# Side-chain replacements in a minibinder against phosphoribosyl-AMP cyclohydrolase

Target, phosphoribosyl-AMP cyclohydrolase: MSFPELKFDEKGLIPAVIQEIDTKEVLMVAYMDNEALKRTIESGFTHFWSRSRRTYWKKGETSGNVQEVKEIYYDCDADTLLIMVKQHGKGACHTGNRTCFFRKIEIMRVS

Starting binder: SPMTEETRQAIAVAKAMRRYEEEKGIELPDEMPVNFRGLTLEQIEEEFRKQFGDHADDFFEYFMEES

Here is the predicted structure of the unmutated complex.
Amino acid sequence: MSFPELKFDEKGLIPAVIQEIDTKEVLMVAYMDNEALKRTIESGFTHFWSRSRRTYWKKGETSGNVQEVKEIYYDCDADTLLIMVKQHGKGACHTGNRTCFFRKIEIMRVS
Amino acid sequence: SPMTEETRQAIAVAKAMRRYEEEKGIELPDEMPVNFRGLTLEQIEEEFRKQFGDHADDFFEYFMEES
Repeated sequence: MSFPELKFDEKGLIPAVIQEIDTKEVLMVAYMDNEALKRTIESGFTHFWSRSRRTYWKKGETSGNVQEVKEIYYDCDADTLLIMVKQHGKGACHTGNRTCFFRKIEIMRVS
Repeated sequence: SPMTEETRQAIAVAKAMRRYEEEKGIELPDEMPVNFRGLTLEQIEEEFRKQFGDHADDFFEYFMEES
């Protein structure tokens, strides 16, 4: 499966905005490559590419807070996806919040 | 199209993220926070500071350009 209308960047990535279909609440932004988007469409649940781990992840797989795909759009520049989802479980974050925050990467300086 | 103000802001984040990483040569986290419902621009800037620390000030400028 290929997506010739989409403008992936030079690393083969496209950012996807995830929005809850009922509340219209925006849940997160993360990167997909072609395979992540293919898995998202074929499974019906969002899959992303992790740049830090160099692997795919299904959002909410362990917690059960999975994001069921309802609609997929791209913006007029075709360089950003908008994916409307039904958010299952306790919300986008396993801690029970409806949205998920990134964990801050702490950079230790040796002086 | 389910376009709302929240949707526009999130698309601005996505575009800013791509530009920022390319121009600064750094990687932001794999998953970006975008829960801006009911927030003012000042509150959005504060959310970026809470999540990204020193990177947030420069990133907010890119976000404003894409907004």

All structures and outcomes described here were predicted computationally, and none was tested in the laboratory.

(1) Changing binder leucine 28 to isoleucine gave a mutant that ranked lower than the starting design. This loop residue kept its backbone hydrogen bond to target Arg51, so the contacts did not explain the decline.

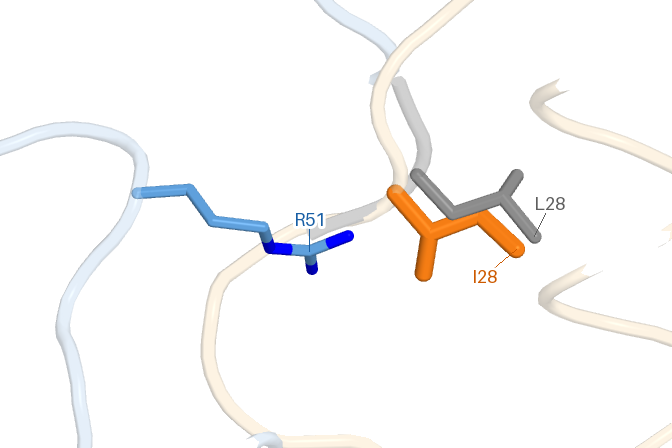
Leucine 28 to isoleucine beside target Arg51, with the old side chain in gray, the new one in orange and the target in blue. In every panel, a dashed line is a polar contact in that particular model; some don't hold up in repeat predictions, and the text doesn't count them.

(2) The paired replacements proline 2 to glycine and methionine 32 to phenylalanine underperformed the starting design in silico. Binder Pro2 had rested against target Tyr73, Leu82 and Met84, whereas glycine made no lasting contact. Binder position 32 retained its main-chain hydrogen bond with target Val29. Lost hydrophobic packing was a plausible cause, but the effects of the replacements could not be separated.

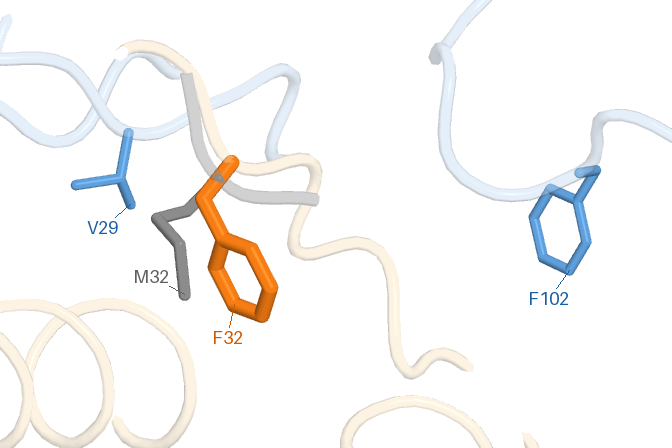
Methionine 32 to phenylalanine, with target Val29 and Phe102.

(3) With glutamate 21 changed to glutamine, the binder was less likely to bind, by the model. Glu21, in its first helix, had formed a hydrogen bond to target Tyr31 and a salt bridge with target Arg51. The neutral amide lay against the tyrosine and hydrogen-bonded to the arginine, suggesting that the negative charge mattered.

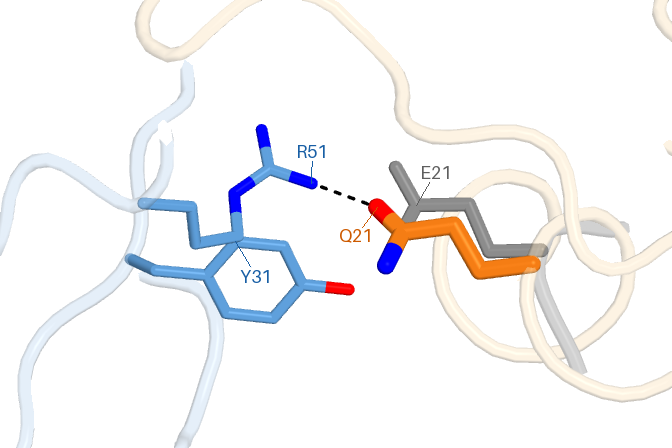
Glutamate 21 to glutamine, with target Tyr31 and Arg51.

(4) The glutamate 27 to aspartate mutant ranked higher and became the best design so far. In the binder loop, Glu27 had only grazed target Lys11 and Arg51. Aspartate formed salt bridges with them and packed against the arginine, while binder Glu21 gained packing with target Tyr31. The shorter side chain apparently placed the same charge better within this basic patch.

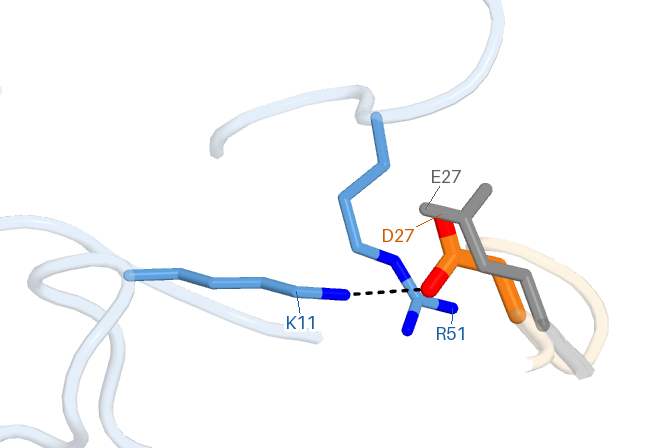
Glutamate 27 to aspartate, with target Lys11 and Arg51.

(5) Threonine 7 to isoleucine, in the binder's first helix, underperformed the best design so far in silico. Isoleucine preserved packing with target Gln19 and Leu82 but, lacking a hydroxyl, lost the hydrogen bond to Gln19. Binder Pro2 also lost its contacts with target Gln19, Tyr73 and Leu82, so threonine may have helped seat the amino terminus.

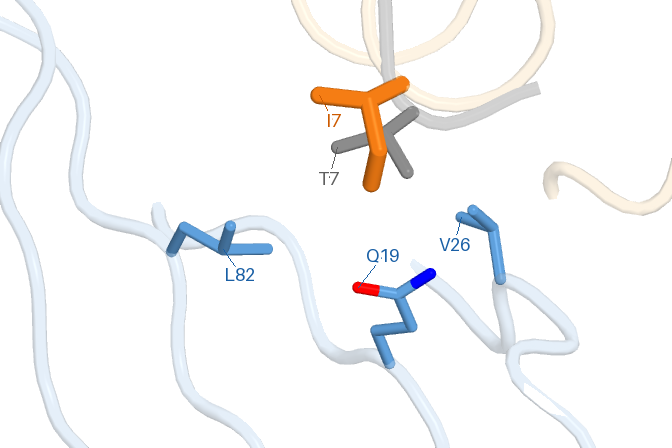
Threonine 7 to isoleucine, with target Gln19, Val26 and Leu82.

(6) Changing aspartate 30 to glutamine made the binder far less likely to bind, by the model. From the binder loop, Asp30 had hydrogen-bonded to target Ser50 and Ser52 and to the backbone of Arg51 and Ser52. It had also paired with the charge of target Arg51 and leaned against Trp57. Glutamine kept only packing with Ser50 and the bond to the Arg51 backbone, probably because this polar pocket suited a short, charged side chain.

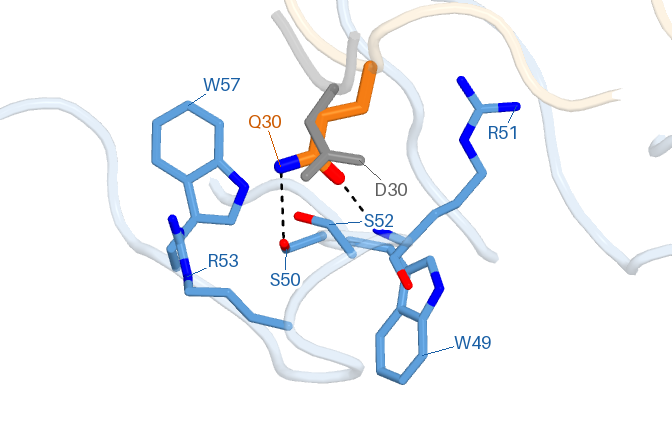
Aspartate 30 to glutamine, with target Ser50, Arg51, Ser52 and Trp57.

(7) A mutant carrying glutamate 22 to lysine outperformed the best design so far in silico and took its place. Glu22, in the binder's first helix, had sat near the similarly charged target Glu10. Lysine scarcely reached that residue, so relief of repulsion was a likelier explanation than a new salt bridge.

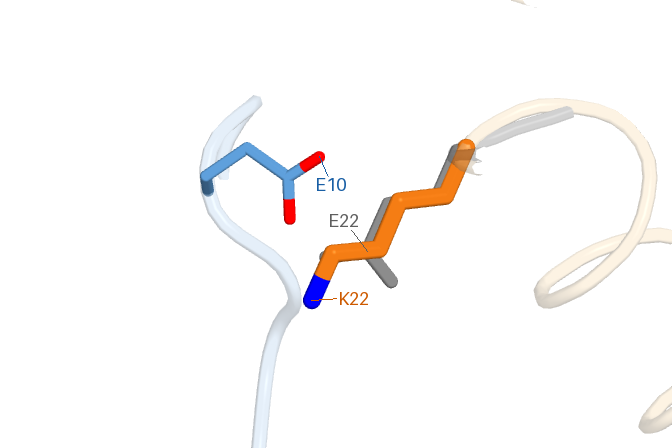
Glutamate 22 to lysine, with target Glu10.

(8) Tyrosine 62 to phenylalanine, in the binder's third helix, ranked lower. Neither ring made a persistent contact with the target. The binder nevertheless shifted, and its Arg18 exchanged packing with target Asp9 for Pro15 and Tyr31. Any effect of removing the hydroxyl was presumably indirect.

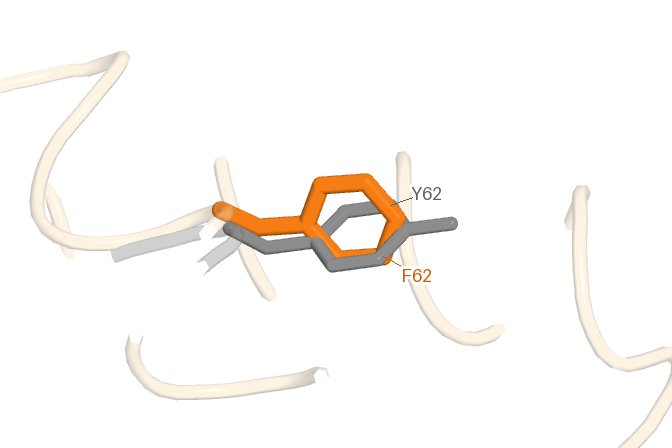
Tyrosine 62 to phenylalanine, with no target residue near enough to be drawn.

(9) Proline 2 to isoleucine left the ranking about the same and was not carried forward. In the best design so far, binder Pro2 no longer touched the target consistently. Isoleucine reached target Tyr73 and Leu82, but this added packing brought no evident advantage.

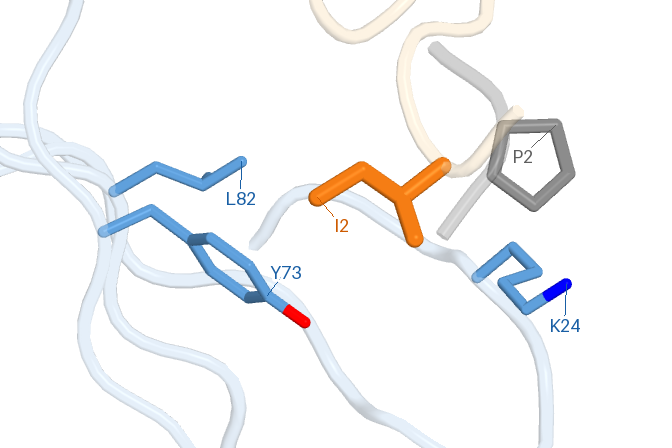
Proline 2 to isoleucine, with target Lys24, Tyr73 and Leu82.

(10) By the model, the arginine 37 to isoleucine mutant was less likely to bind. Arg37, a binder loop residue, had hydrogen-bonded to the backbone of target Thr23 and lain against Glu25. Isoleucine held neither contact, probably because it lacked both the reach and the polar tip.

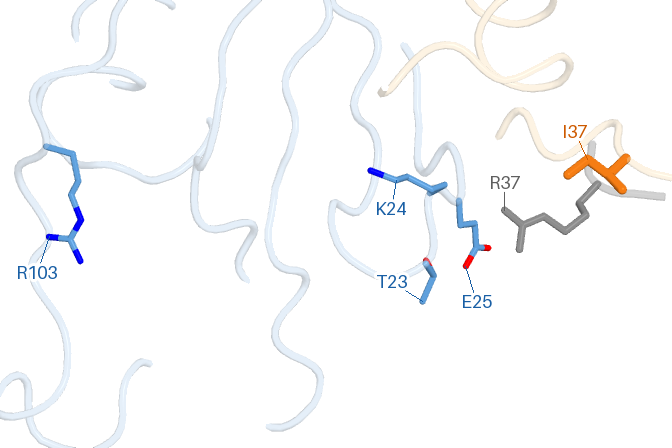
Arginine 37 to isoleucine, with target Thr23, Lys24, Glu25 and Arg103.

(11) The replacement lysine 15 to histidine underperformed in silico. From the binder's first helix, Lys15 had formed salt bridges with target Asp75, Asp77 and Asp79. Histidine instead hydrogen-bonded to target Asp75 and Thr80, and the binder moved on the surface. A shorter, mostly neutral side chain seemed a poor partner for this acidic cluster.

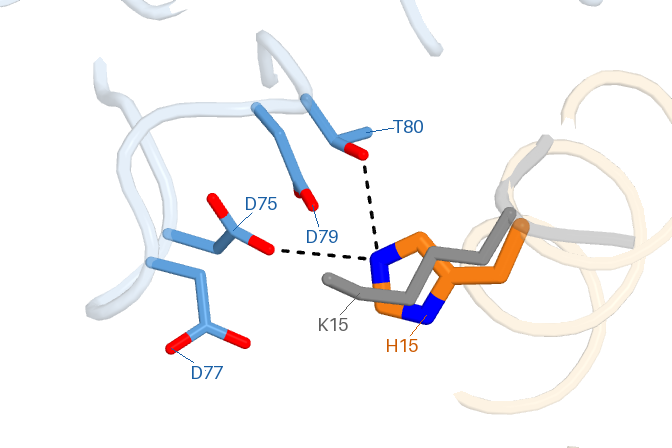
Lysine 15 to histidine, with target Asp75, Asp77, Asp79 and Thr80.

(12) When aspartate 30 was changed to threonine, the design ranked far lower. Threonine packed against target Tyr31 and gave up the whole network with target Ser50, Arg51, Ser52 and Trp57. Binder Pro29 also lost its backbone bond to target Arg51, and binder Glu31 lost contact with target Met28 and Lys59. Aspartate thus appeared to anchor the surrounding loop.

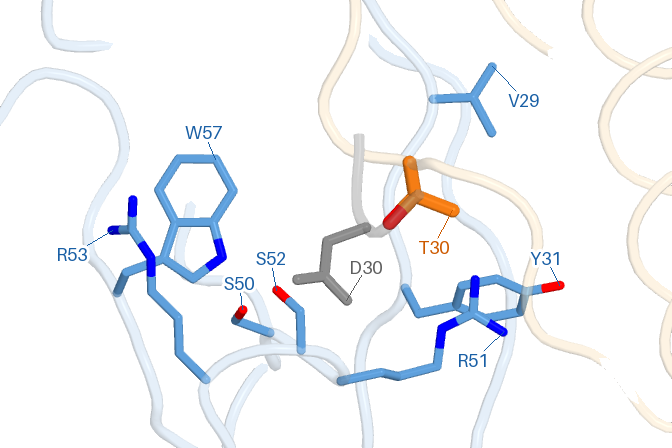
Aspartate 30 to threonine, with target Tyr31, Ser50, Arg51, Ser52 and Trp57.

(13) Leucine 28 to asparagine underperformed by a wide margin in silico. The backbone hydrogen bond to target Arg51 gave way to a hydrogen bond with target Tyr31. Binder Asp30 lost its salt bridge to Arg51, and binder Glu21 approached the like charge of target Asp9. Since isoleucine had also fared worse, both the shape and the hydrophobicity of leucine may have supported the loop.

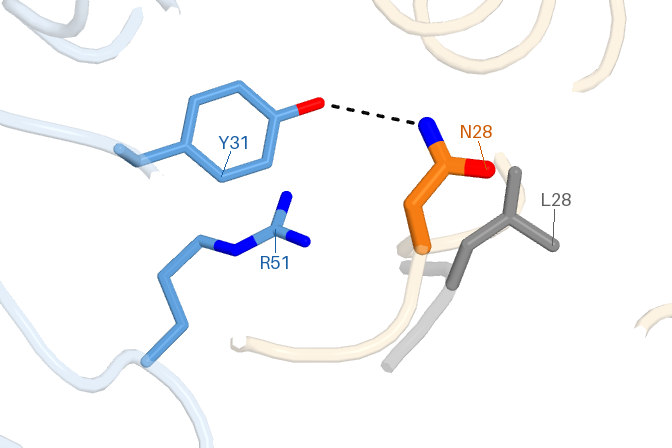
Leucine 28 to asparagine, with target Tyr31 and Arg51.

(14) The charge reversal aspartate 27 to lysine left the binder much less likely to bind, by the model. Lysine still lay against target Arg51, but the salt bridges to target Lys11 and Arg51 disappeared, as did packing between binder Glu21 and target Tyr31. This supported the inference that the basic patch called for a negative partner.

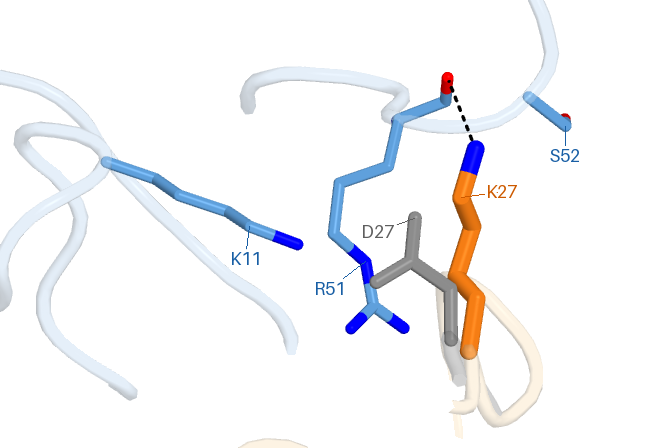
Aspartate 27 to lysine, with target Lys11, Arg51 and Ser52.

(15) The valine 34 to leucine mutant ranked about level with the best design so far and was not retained. Either side chain in this binder loop packed against target Val26, Met28 and Val29, and Leu34 added a main-chain hydrogen bond with target Leu27. The hydrophobic surface seemed to tolerate the extra bulk without rewarding it.

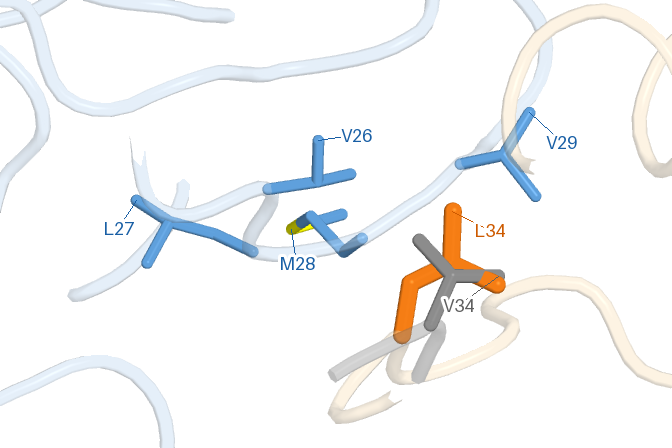
Valine 34 to leucine, with target Val26, Leu27, Met28 and Val29.

(16) Changing lysine 15 to glycine produced a mutant that ranked far lower. The salt bridges to target Asp75, Asp77 and Asp79 vanished, the binder changed position, and its Arg18 lost contact with target Lys7 and Asp9. The drop exceeded that for histidine, perhaps because glycine offered no substitute hydrogen bonds and tends to destabilize helices.

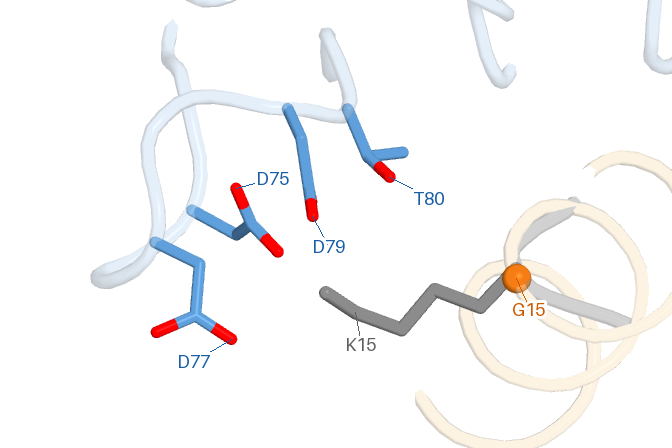
Lysine 15 to glycine, with target Asp75, Asp77, Asp79 and Thr80.

(17) Arginine 37 to phenylalanine underperformed in silico. The ring found no stable contact to replace those of arginine with the target's Thr23 backbone and Glu25. As with isoleucine, a nonpolar side chain appeared ill suited to this polar loop of the target.

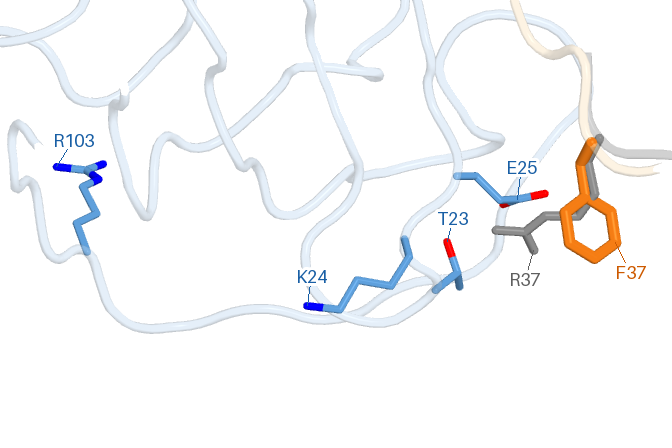
Arginine 37 to phenylalanine, with target Thr23, Lys24, Glu25 and Arg103.

(18) Together, proline 2 to isoleucine and glutamate 6 to asparagine made the binder more likely to bind, by the model, and both were kept. Unlike the disengaged proline, binder Ile2 packed against target Tyr73, Leu82 and Met84, and its backbone hydrogen-bonded to target Gln19. In the binder's first helix, Asn6 settled against target Val26, which glutamate had only brushed. Binder Arg37 lost its bond to target Thr23. Because Ile2 alone had made little difference, the gain seemed to require Asn6, by itself or in combination.

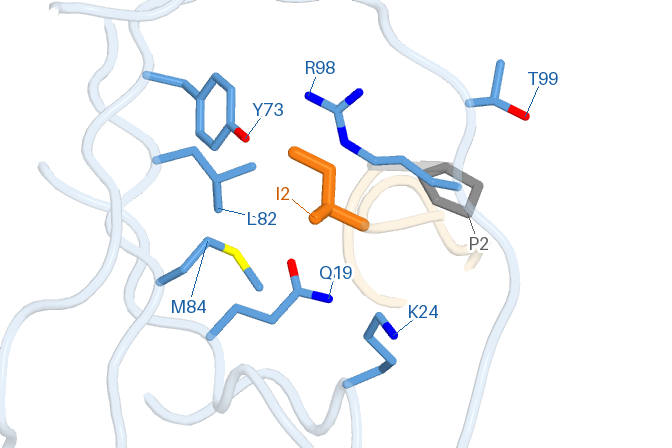
Proline 2 to isoleucine, with the old binder overlaid on the new pose near target Gln19, Tyr73, Leu82 and Met84.

(19) Methionine 17 to valine, in the binder's first helix, ranked far lower. Methionine had made only glancing contact with target Val29 and Tyr31, and valine only with Tyr31, which explained little. Elsewhere, binder Ala14, Glu21 and Pro29 lost contacts with target Val29, Tyr31 and Arg51, respectively. The short, branched side chain may have disturbed the helix and adjoining loop.

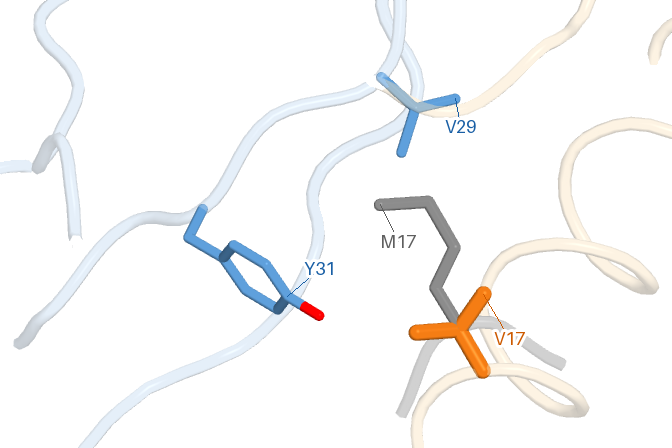
Methionine 17 to valine, with target Val29 and Tyr31.

Mutant 18 was the best design overall and ranked far higher than the start, with a confidently predicted interface. It carried proline 2 to isoleucine, glutamate 6 to asparagine, glutamate 22 to lysine and glutamate 27 to aspartate.

Final binder: SIMTENTRQAIAVAKAMRRYEKEKGIDLPDEMPVNFRGLTLEQIEEEFRKQFGDHADDFFEYFMEES

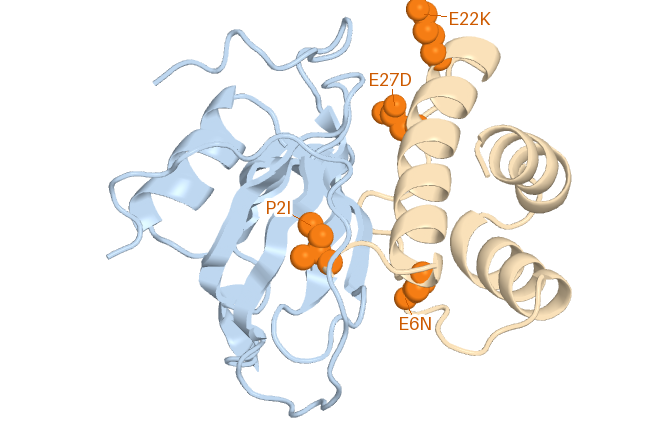
The final complex, with the target in pale blue, the binder in pale orange and the side chains that differ from the start as orange spheres.

The predictions favored a binder that complemented the target's oppositely charged patches. The acidic cluster of target Asp75, Asp77 and Asp79 was best met by a long, positive side chain at binder position 15, accompanied by Arg18. Around target Arg51, the preferred binder residues were acidic: glutamate at 21 and the shorter aspartate at 27 and 30. At the target's hydrophobic surfaces, the model accepted valine or leucine at binder position 34 and favored isoleucine at 2 together with asparagine at 6. It also preferred threonine at 7, which could hydrogen-bond to target Gln19.

The predictions argued against removing the charge at binder position 15, 21 or 30, reversing it at 27, placing an acid at 22 near target Glu10, or using a hydrophobic residue at 37. They also favored keeping binder Met17, Leu28 and Tyr62, whose side chains made little direct contact with the target but may have held the contacting residues in place.